The target was a pectinesterase inhibitor domain-containing protein from Lamiales, possibly just one domain of it.

Target sequence: MNAGISNATNTRKHIETLLRKSRDVKGAVHECKLSYESVIGSLNSALSEVRDDKEYLTATYDLKIASTDNIERCAKAVASGKVKDETILSGNKVVPIFGMSAYNAVDKLMH

Starting nanobody, numbered sequentially like the target: QVQLVESGGGLVQAGGSLRLSCAASESLSSNMAVGWFRQAPGPEREFVATIFMGDDWTYYRNSVKGRFTISRDNAKNTVYLQMNNMKPEDTAVYYCAAWNVYERRGLDDYAYWGQGTQVTVSS

The two are predicted to dock like this:
């Protein structure tokens, strides 16, 4: 879970740098910024729910959202805006892998 | 305060079907989840199925996957549990519960619970 948060945070920081440097990518890259803010929020919520609250049902939902819905927002923006930034593309592949690994671990705890 | 009322319980033969309803006293926000839980004599209350109101994502106990379907009708503020191919081990009091996904409390302390409906599956 922490490795996924670190990767998503690094991707968000890169996106913020792109937004400062270029007007040419504003729409699609801005959507990815919002997407990764949601990813980080969902991953942090899942961590707290497992460690602090023992709320495993809610944690599975947060991990699913972080791995699929939140990433899909950026992936769609990348496709339509023809974004070629390799850091964003890599984050969209790697972050769901971490999220689904954590999802599977929590799912096993519930069964 | 949300009030939940279960209905649709009863007696059914093995292999039969029942549909449970969980009517909420007011519209449930997209931050909420609704789940079905059951209590048989002896063992603790167990999770059955959950629907998350924000995107209709569902999650099921493994023993009911493929047989039970949770769904909702927003116009009626009602969540349903369709139970097909029922087995005697499904016999229990079924409870619905609703909780805010963003609250950091255990379900027993924070969730809104209905009073339960009896489901009995005869062999």
């Amino acid at each position: 879970m922490n490795a996924g948060i670190s990767n998503a945070t690094n991707t968000r920081k890169h996106i913020e740098t792109l937004l400062r440097k270029s007007r040419d990518v504003k729409g699609a890259v801005h959507e990815c910024k919002l997407s990764y803010e949601s990813v980080i929020g969902s991953l942090n919520s899942a961590l707290s729910e497992v460690r602090d609250d023992k709320e495993y049902l809610t944690a599975t939902y947060d991990l699913k959202i972080a791995s699929t819905d939140n990433i899909e927002r950026c992936a769609k923006a990348v496709a339509s805006g023809k974004v070629k930034d390799e850091t964003i593309l890599s984050g969209n592949k790697v972050v769901p892998i971490f999220g689904m690994s954590a999802y599977n671990a929590v799912d096993k705890l519930m069964h | 305060q949300v009030q939940l009322v279960e209905s649709g319980g009863g007696l059914v033969q093995a292999g039969g079907s029942l549909r449970l309803s969980c009517a909420a006293s007011e519209s449930l926000s997209s931050n909420m989840a609704v789940g079905w839980f059951r209590q048989a004599p002896g063992p603790e209350r167990e999770f059955v199925a959950t629907i998350f109101m924000g995107d209709d994502w569902t999650y099921y106990r493994n023993s009911v996957k493929g047989r039970f379907t949770i769904s909702r009708d927003n116009a009626k503020n009602t969540v349903y549990l369709q139970m097909n191919n029922m087995k005697p081990e499904d016999t229990a009091v079924y409870y619905c519960a609703a909780w805010n996904v963003y609250e950091r409390r255990g379900l027993d302390d924070y969730a809104y619970w209905g009073q339960g409906t009896q489901v009995t599956v005869s062999s």

All structures and binding effects here were computed rather than measured, and they may be mistaken.

The first candidate, p.Trp99Phe/p.Arg104Tyr, lost predicted binding strength against the parent sequence, meaning the best design so far, here the starting nanobody. In CDR3, it shrank an aromatic side chain and exchanged a positive charge for a phenol ring. Neither nanobody could be placed reliably on the target, so no contacts explained the loss.

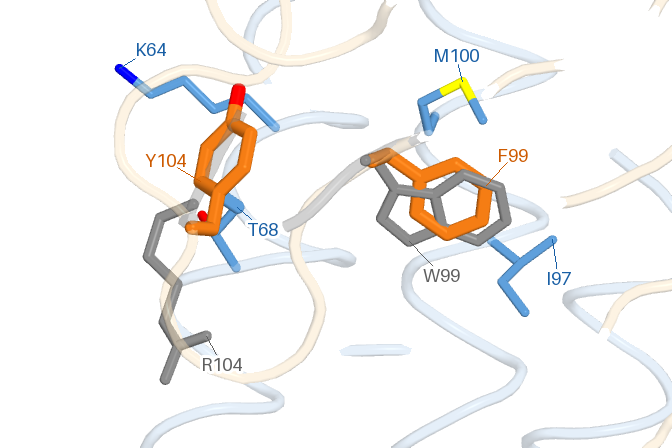
The binder's p.Trp99Phe/p.Arg104Tyr with target Lys64, Thr68, Ile97 and Met100, the old binder laid onto the new pose; old side chains are gray, new ones orange and target residues blue. Only one of the repeated predictions is pictured each time, with dashes for its possible hydrogen bonds; the discussion ignores those that don't recur across predictions.

With p.Trp57Asp/p.Arg104His, predicted binding appeared diminished. A large CDR2 aromatic became a small acid, and the CDR3 arginine became a shorter, mostly neutral histidine. The pose remained uncertain, and the effects of the two edits could not be separated.

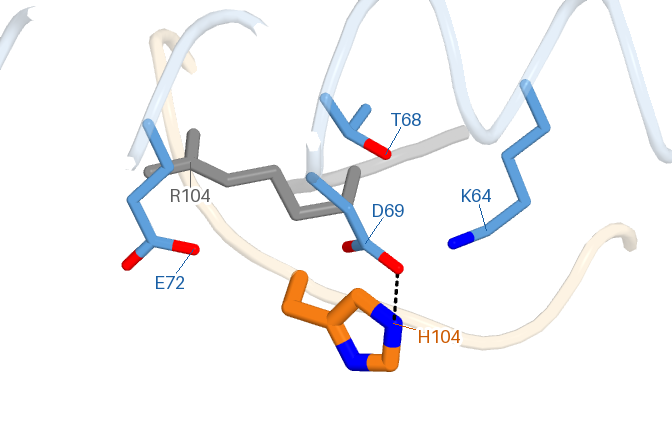
The binder's p.Arg104His with target Lys64, Thr68, Asp69 and Glu72, the old binder laid onto the new pose.

The predicted outcome for p.Arg105Gly/p.Leu107Ile, relative to the parent sequence, was a loss. These CDR3 edits removed a charged side chain and moved a hydrophobic branch closer to the backbone, without yielding a dependable binding mode.

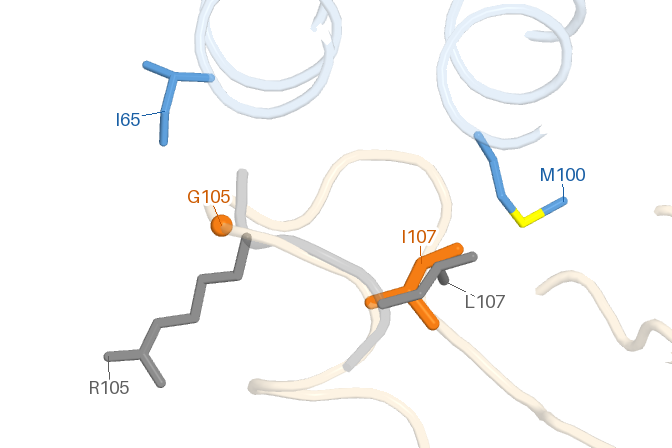
The binder's p.Arg105Gly/p.Leu107Ile with target Ile65 and Met100, the old binder overlaid on the new pose.

The p.Trp99Val/p.Arg105Ser candidate made a weaker modelled interaction than the parent sequence. Both edits took bulk out of CDR3, and the serine also gave up a positive charge. Again there were no trustworthy contacts to interpret.

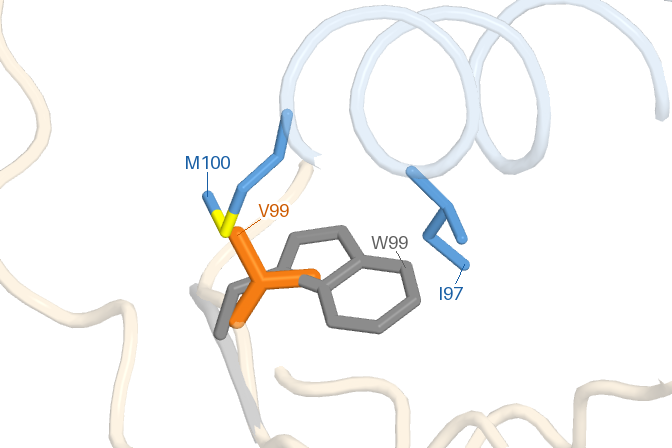
The binder's p.Trp99Val with target Ile97 and Met100, the old binder overlaid on the new pose.

In the presence of p.Trp99Tyr alone, computed binding appeared reduced. Tyrosine retained an aromatic ring and a hydrogen-bond donor, yet like phenylalanine and valine before it, it appeared in a losing candidate. That suggested a preference for tryptophan at this CDR3 position, although the unsettled pose could not show why.

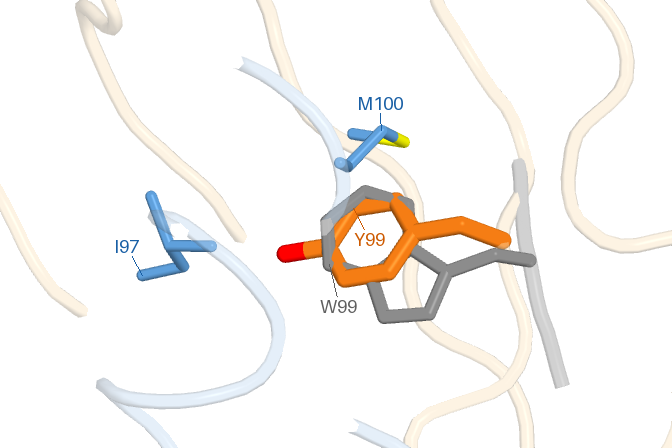
The binder's p.Trp99Tyr with target Ile97 and Met100, the old binder laid onto the new pose.

For p.Asp55Glu/p.Arg105Pro, the prediction was a loss against the parent sequence. The CDR2 acid grew by a methylene, while proline removed a charge from CDR3 and restricted its backbone. The nanobody still had no well-defined position on the target.

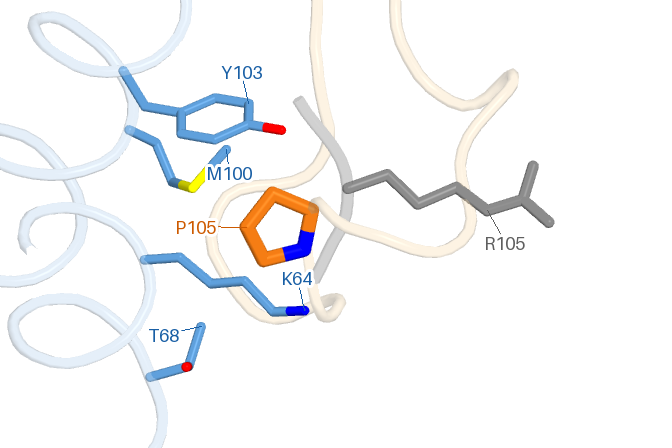
The binder's p.Arg105Pro with target Lys64, Thr68, Met100 and Tyr103, the old binder laid onto the new pose.

The interaction made by p.Phe52Asp/p.Arg105Gly was also predicted to lose strength. A hydrophobic CDR2 ring became a carboxylate and CDR3 lost an arginine, making the binder more negative. With the docking uncertain, neither edit could be singled out.

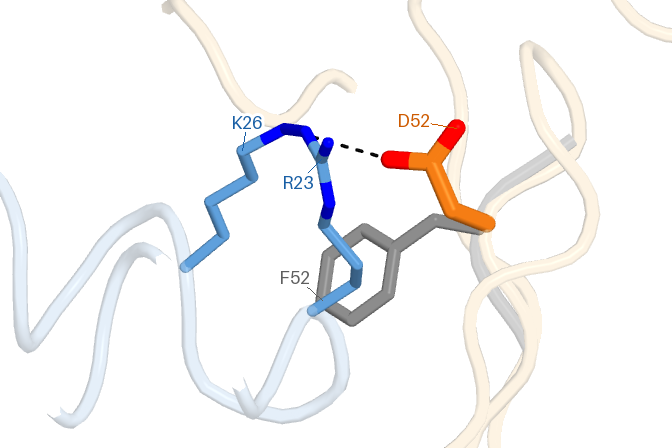
The binder's p.Phe52Asp with target Arg23 and Lys26, the old binder superposed on the new pose.

With p.Tyr59Val, modelled binding appeared weaker. Valine removed both the ring and the hydroxyl from this CDR2 position. As a lone edit, it hinted that the tyrosine was useful, though no reliable contacts were available to say how.

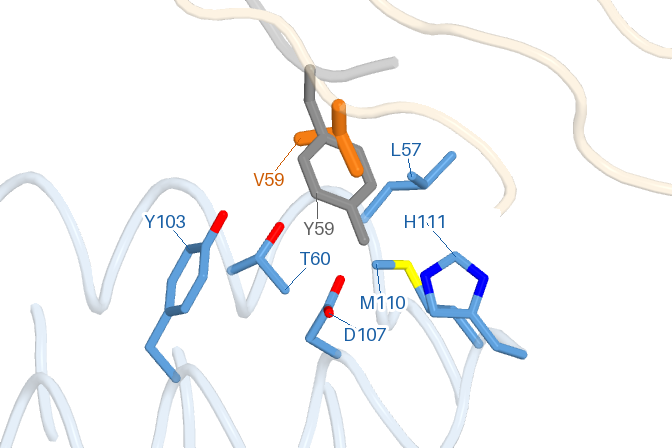
The binder's p.Tyr59Val with target Leu57, Thr60, Tyr103, Asp107, Met110 and His111.

The computed result for p.Trp57Ile/p.Tyr59Lys was a loss relative to the parent sequence. Two CDR2 aromatics gave way to a branched aliphatic residue and a flexible cation. The binding mode stayed unresolved, and the starting nanobody remained the parent sequence.

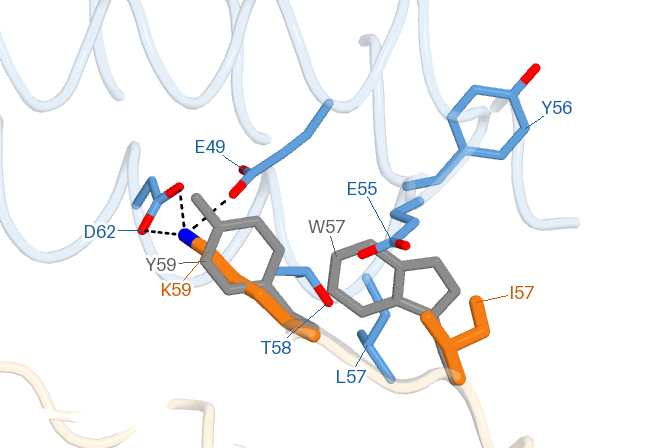
The binder's p.Trp57Ile/p.Tyr59Lys with target Glu49, Glu55, Tyr56, Leu57, Thr58 and Asp62, the old binder superposed on the new pose.

The p.Arg105Gly/p.Gly106Arg candidate gained predicted strength over the parent sequence. The swap moved an arginine one step along CDR3, and a credible pose emerged. The backbone of binder Gly105 hydrogen-bonded to target Asp53, while binder Arg106 hydrogen-bonded to the backbone of that same aspartate.

Glycine may have let the loop approach closely, with the positive charge kept near an acidic stretch of the target. However, p.Arg105Gly had already appeared in losing candidates and p.Gly106Arg was never tested alone, so the credit belonged to the pair. Both edits were carried forward in the new parent sequence.

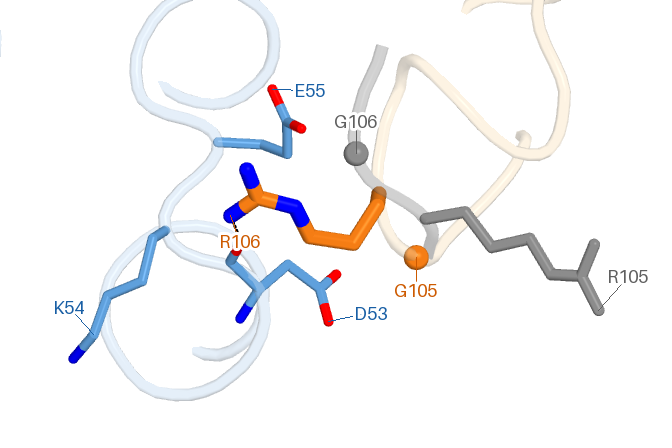
The binder's p.Arg105Gly/p.Gly106Arg with target Asp53, Lys54 and Glu55.

In the presence of p.Trp57Phe, predicted binding appeared essentially unaffected. Binder Trp57 had rested against target Tyr61, Lys64 and Tyr103, where its broad ring suited the aromatics and the lysine's aliphatic stem. The phenylalanine instead met target Ser90, Lys93 and Val94, because the nanobody adopted a different pose. The tie therefore did not show that the smaller ring could do the same job, and the tryptophan was retained.

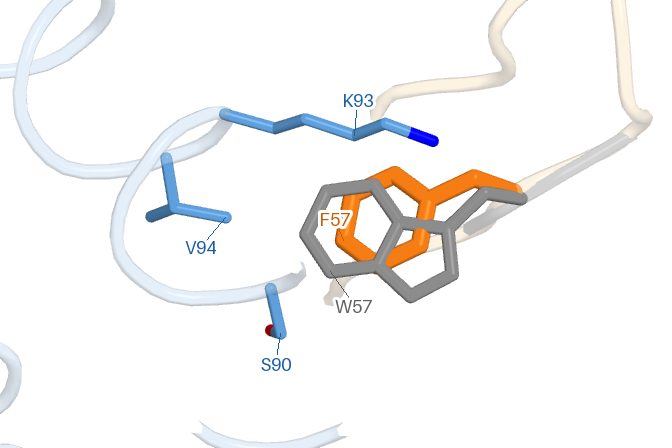
The binder's p.Trp57Phe with target Ser90, Lys93 and Val94, the old binder laid onto the new pose.

The predicted outcome for p.Leu107Asp/p.Tyr110Asn, compared with the parent sequence, was a loss. In CDR3, binder Leu107 had made a backbone hydrogen bond to target Glu55, and binder Tyr110 had only grazed target Thr58. After the edits, the pose was no longer dependable. Repulsion between the new aspartate and target Glu55 was a plausible cause, though the asparagine could also have contributed.

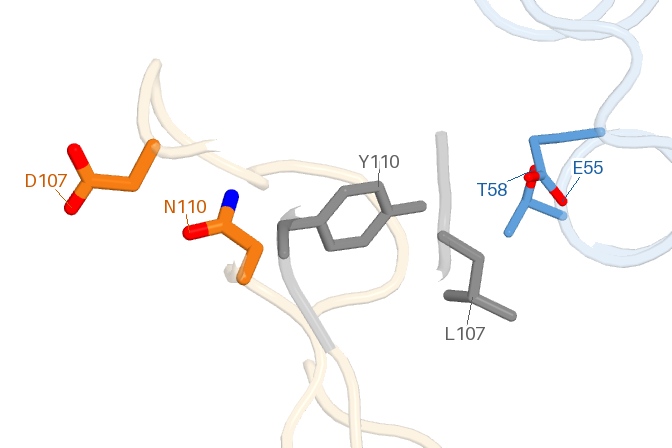
The binder's p.Leu107Asp/p.Tyr110Asn with target Glu55 and Thr58, the variant laid onto the earlier design's pose.

The p.Phe52Met candidate lost a great deal of modelled strength against the parent sequence. Binder Phe52 in CDR2 had lain against target Tyr61, and with methionine the nanobody could no longer be placed with confidence. Since methionine is also hydrophobic, this single edit suggested that the tyrosine needed a flat, rigid aromatic partner.

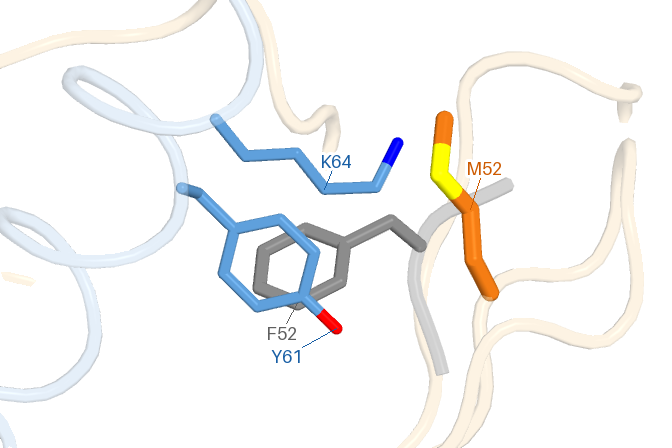
The binder's p.Phe52Met with target Tyr61 and Lys64.

With p.Leu107Met, computed binding appeared about the same. Methionine preserved the leucine's backbone hydrogen bond to target Glu55, as might be expected of a bond that does not involve the binder's side chain. The position seemed to tolerate another uncharged residue of similar size, but with nothing gained, leucine stayed.

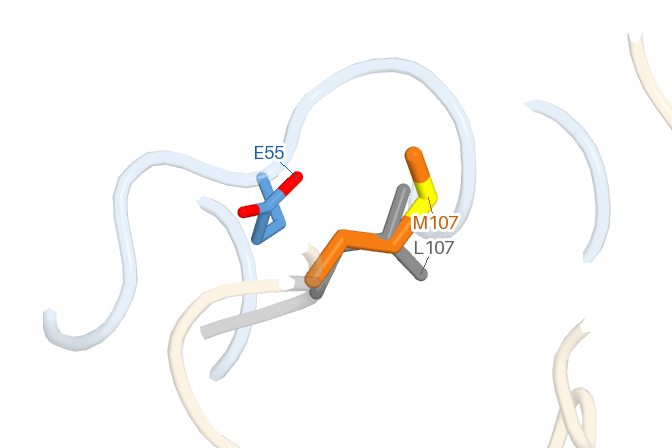
The binder's p.Leu107Met with target Glu55.

For p.Phe52Leu/p.Tyr59Phe, the prediction was a large loss against the parent sequence. Binder Phe52 had contacted target Tyr61, while binder Tyr59 had nestled against target Leu57, Asp107 and Met110 and hydrogen-bonded to the aspartate. The edits removed the ring from the former and the hydroxyl from the latter, and the pose became unreliable. Losing the ring at binder position 52 had already been costly by itself, so the hydroxyl's value remained uncertain.

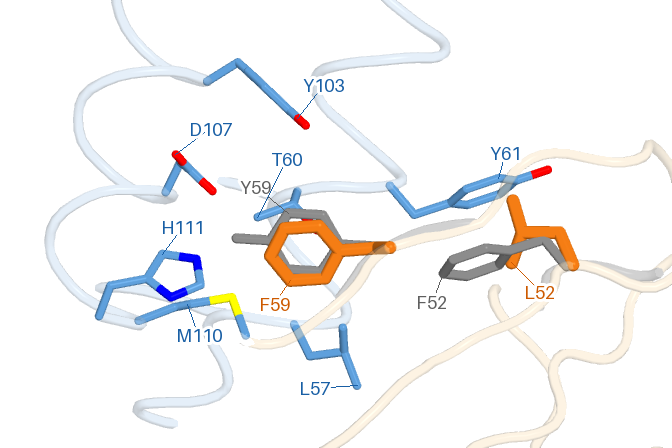
The binder's p.Phe52Leu/p.Tyr59Phe with target Leu57, Thr60, Tyr61, Tyr103, Asp107, Met110 and His111, the variant laid onto the earlier design's pose.

The interaction made by p.Tyr59Thr/p.Arg104His was predicted to be far weaker than that of the parent sequence. Threonine kept a hydroxyl but probably lacked the tyrosine's reach to target Asp107 and its cover over target Leu57 and Met110. Binder Arg104 had only brushed target Ser48, Glu49, Asp53 and nearby Ser45, although its charge suited that acidic surface. No convincing pose survived, and either edit could have been responsible.

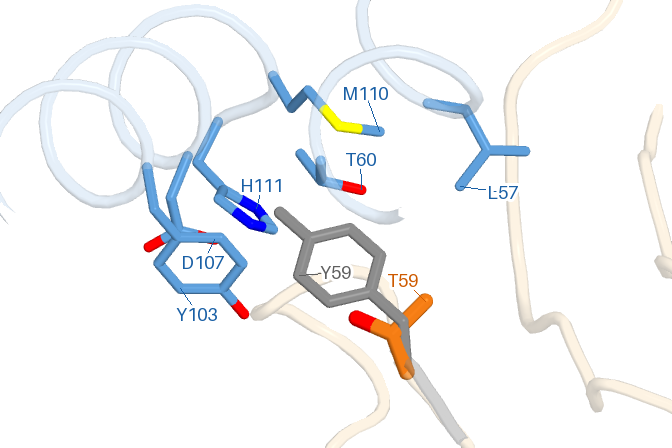
The binder's p.Tyr59Thr with target Leu57, Thr60, Tyr103, Asp107, Met110 and His111, the variant laid onto the earlier design's pose.

In the presence of p.Val101Ile, predicted binding appeared greatly enhanced. The CDR3 valine had touched target Tyr61, and isoleucine, one carbon larger, kept that contact while also reaching target Thr58. Elsewhere, binder framework Phe37 came against target Leu57, binder Phe52 reached target Thr58, and binder Asp55 gained a hydrogen bond to target Tyr61. The extra bulk probably filled a small gap and helped seat the surrounding surface. This candidate became the parent sequence.

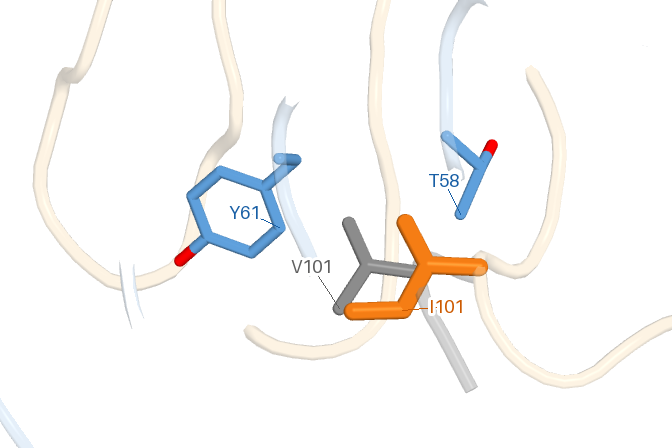
The binder's p.Val101Ile with target Thr58 and Tyr61.

The modelled outcome for p.Tyr102His/p.Tyr110Lys, set against that parent sequence, was a gain. Neither CDR3 tyrosine had held a persistent target contact, and binder His102 made none either. Binder Lys110, however, lay along target Glu55 and formed a salt bridge with it. This made the lysine the likelier contributor, though it was never tested alone.

The gain came even though binder Phe52 lost its contact with target Thr58 and binder Arg106 lost its hydrogen bonds to the backbone of target Asp53 and Lys54. Both edits were kept.

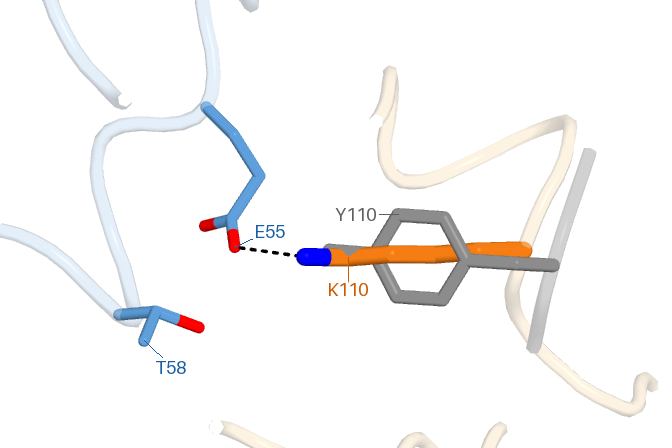
The binder's p.Tyr110Lys with target Glu55 and Thr58.

The best design overall was therefore p.Val101Ile/p.Tyr102His/p.Arg105Gly/p.Gly106Arg/p.Tyr110Lys. It had a confidently modelled interface and was predicted to bind far better than the starting nanobody.

Final sequence: QVQLVESGGGLVQAGGSLRLSCAASESLSSNMAVGWFRQAPGPEREFVATIFMGDDWTYYRNSVKGRFTISRDNAKNTVYLQMNNMKPEDTAVYYCAAWNIHERGRLDDKAYWGQGTQVTVSS

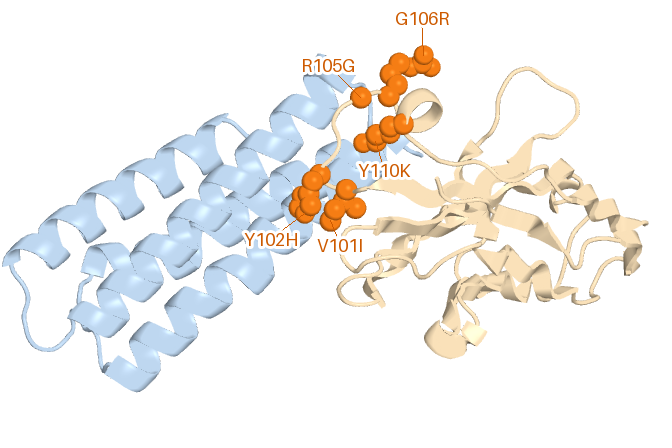
The whole final complex, with the target pale blue, the binder pale orange and the side chains that differ from the start as orange spheres.

On this largely helical site, the predictions favored aromatic and aliphatic cover over target Leu57, Thr58 and Tyr61. Binder Phe52, Trp57 and Ile101 gathered around target Tyr61, with the aromatic ring at position 52 and the isoleucine at 101 best supported by single edits. Binder Trp99 covered target Leu57 and hydrogen-bonded to target Thr58, while framework Phe37 and Phe47 also met the leucine. Binder Tyr59 supplied a ring for target Leu57, Met110 and His111 and a hydrogen bond to target Asp107, and the backbone of binder Asn62 bonded to target His111.

Around that core, the models favored complementary charge. Binder Arg104 formed salt bridges with target Asp52 and Asp53, binder Gly105 offered its backbone to target Asp53, and binder Lys110 paired with target Glu55 alongside the uncharged binder Leu107. Binder Asp55 paired with target Lys64, though it sat close to the like charge of target Asp69. The predictions argued against replacing binder Phe52 with an aliphatic residue or shrinking binder Trp99 or Tyr59 and, more tentatively because the edits came in pairs, against removing the charge of binder Arg104 or placing an acid beside target Glu55.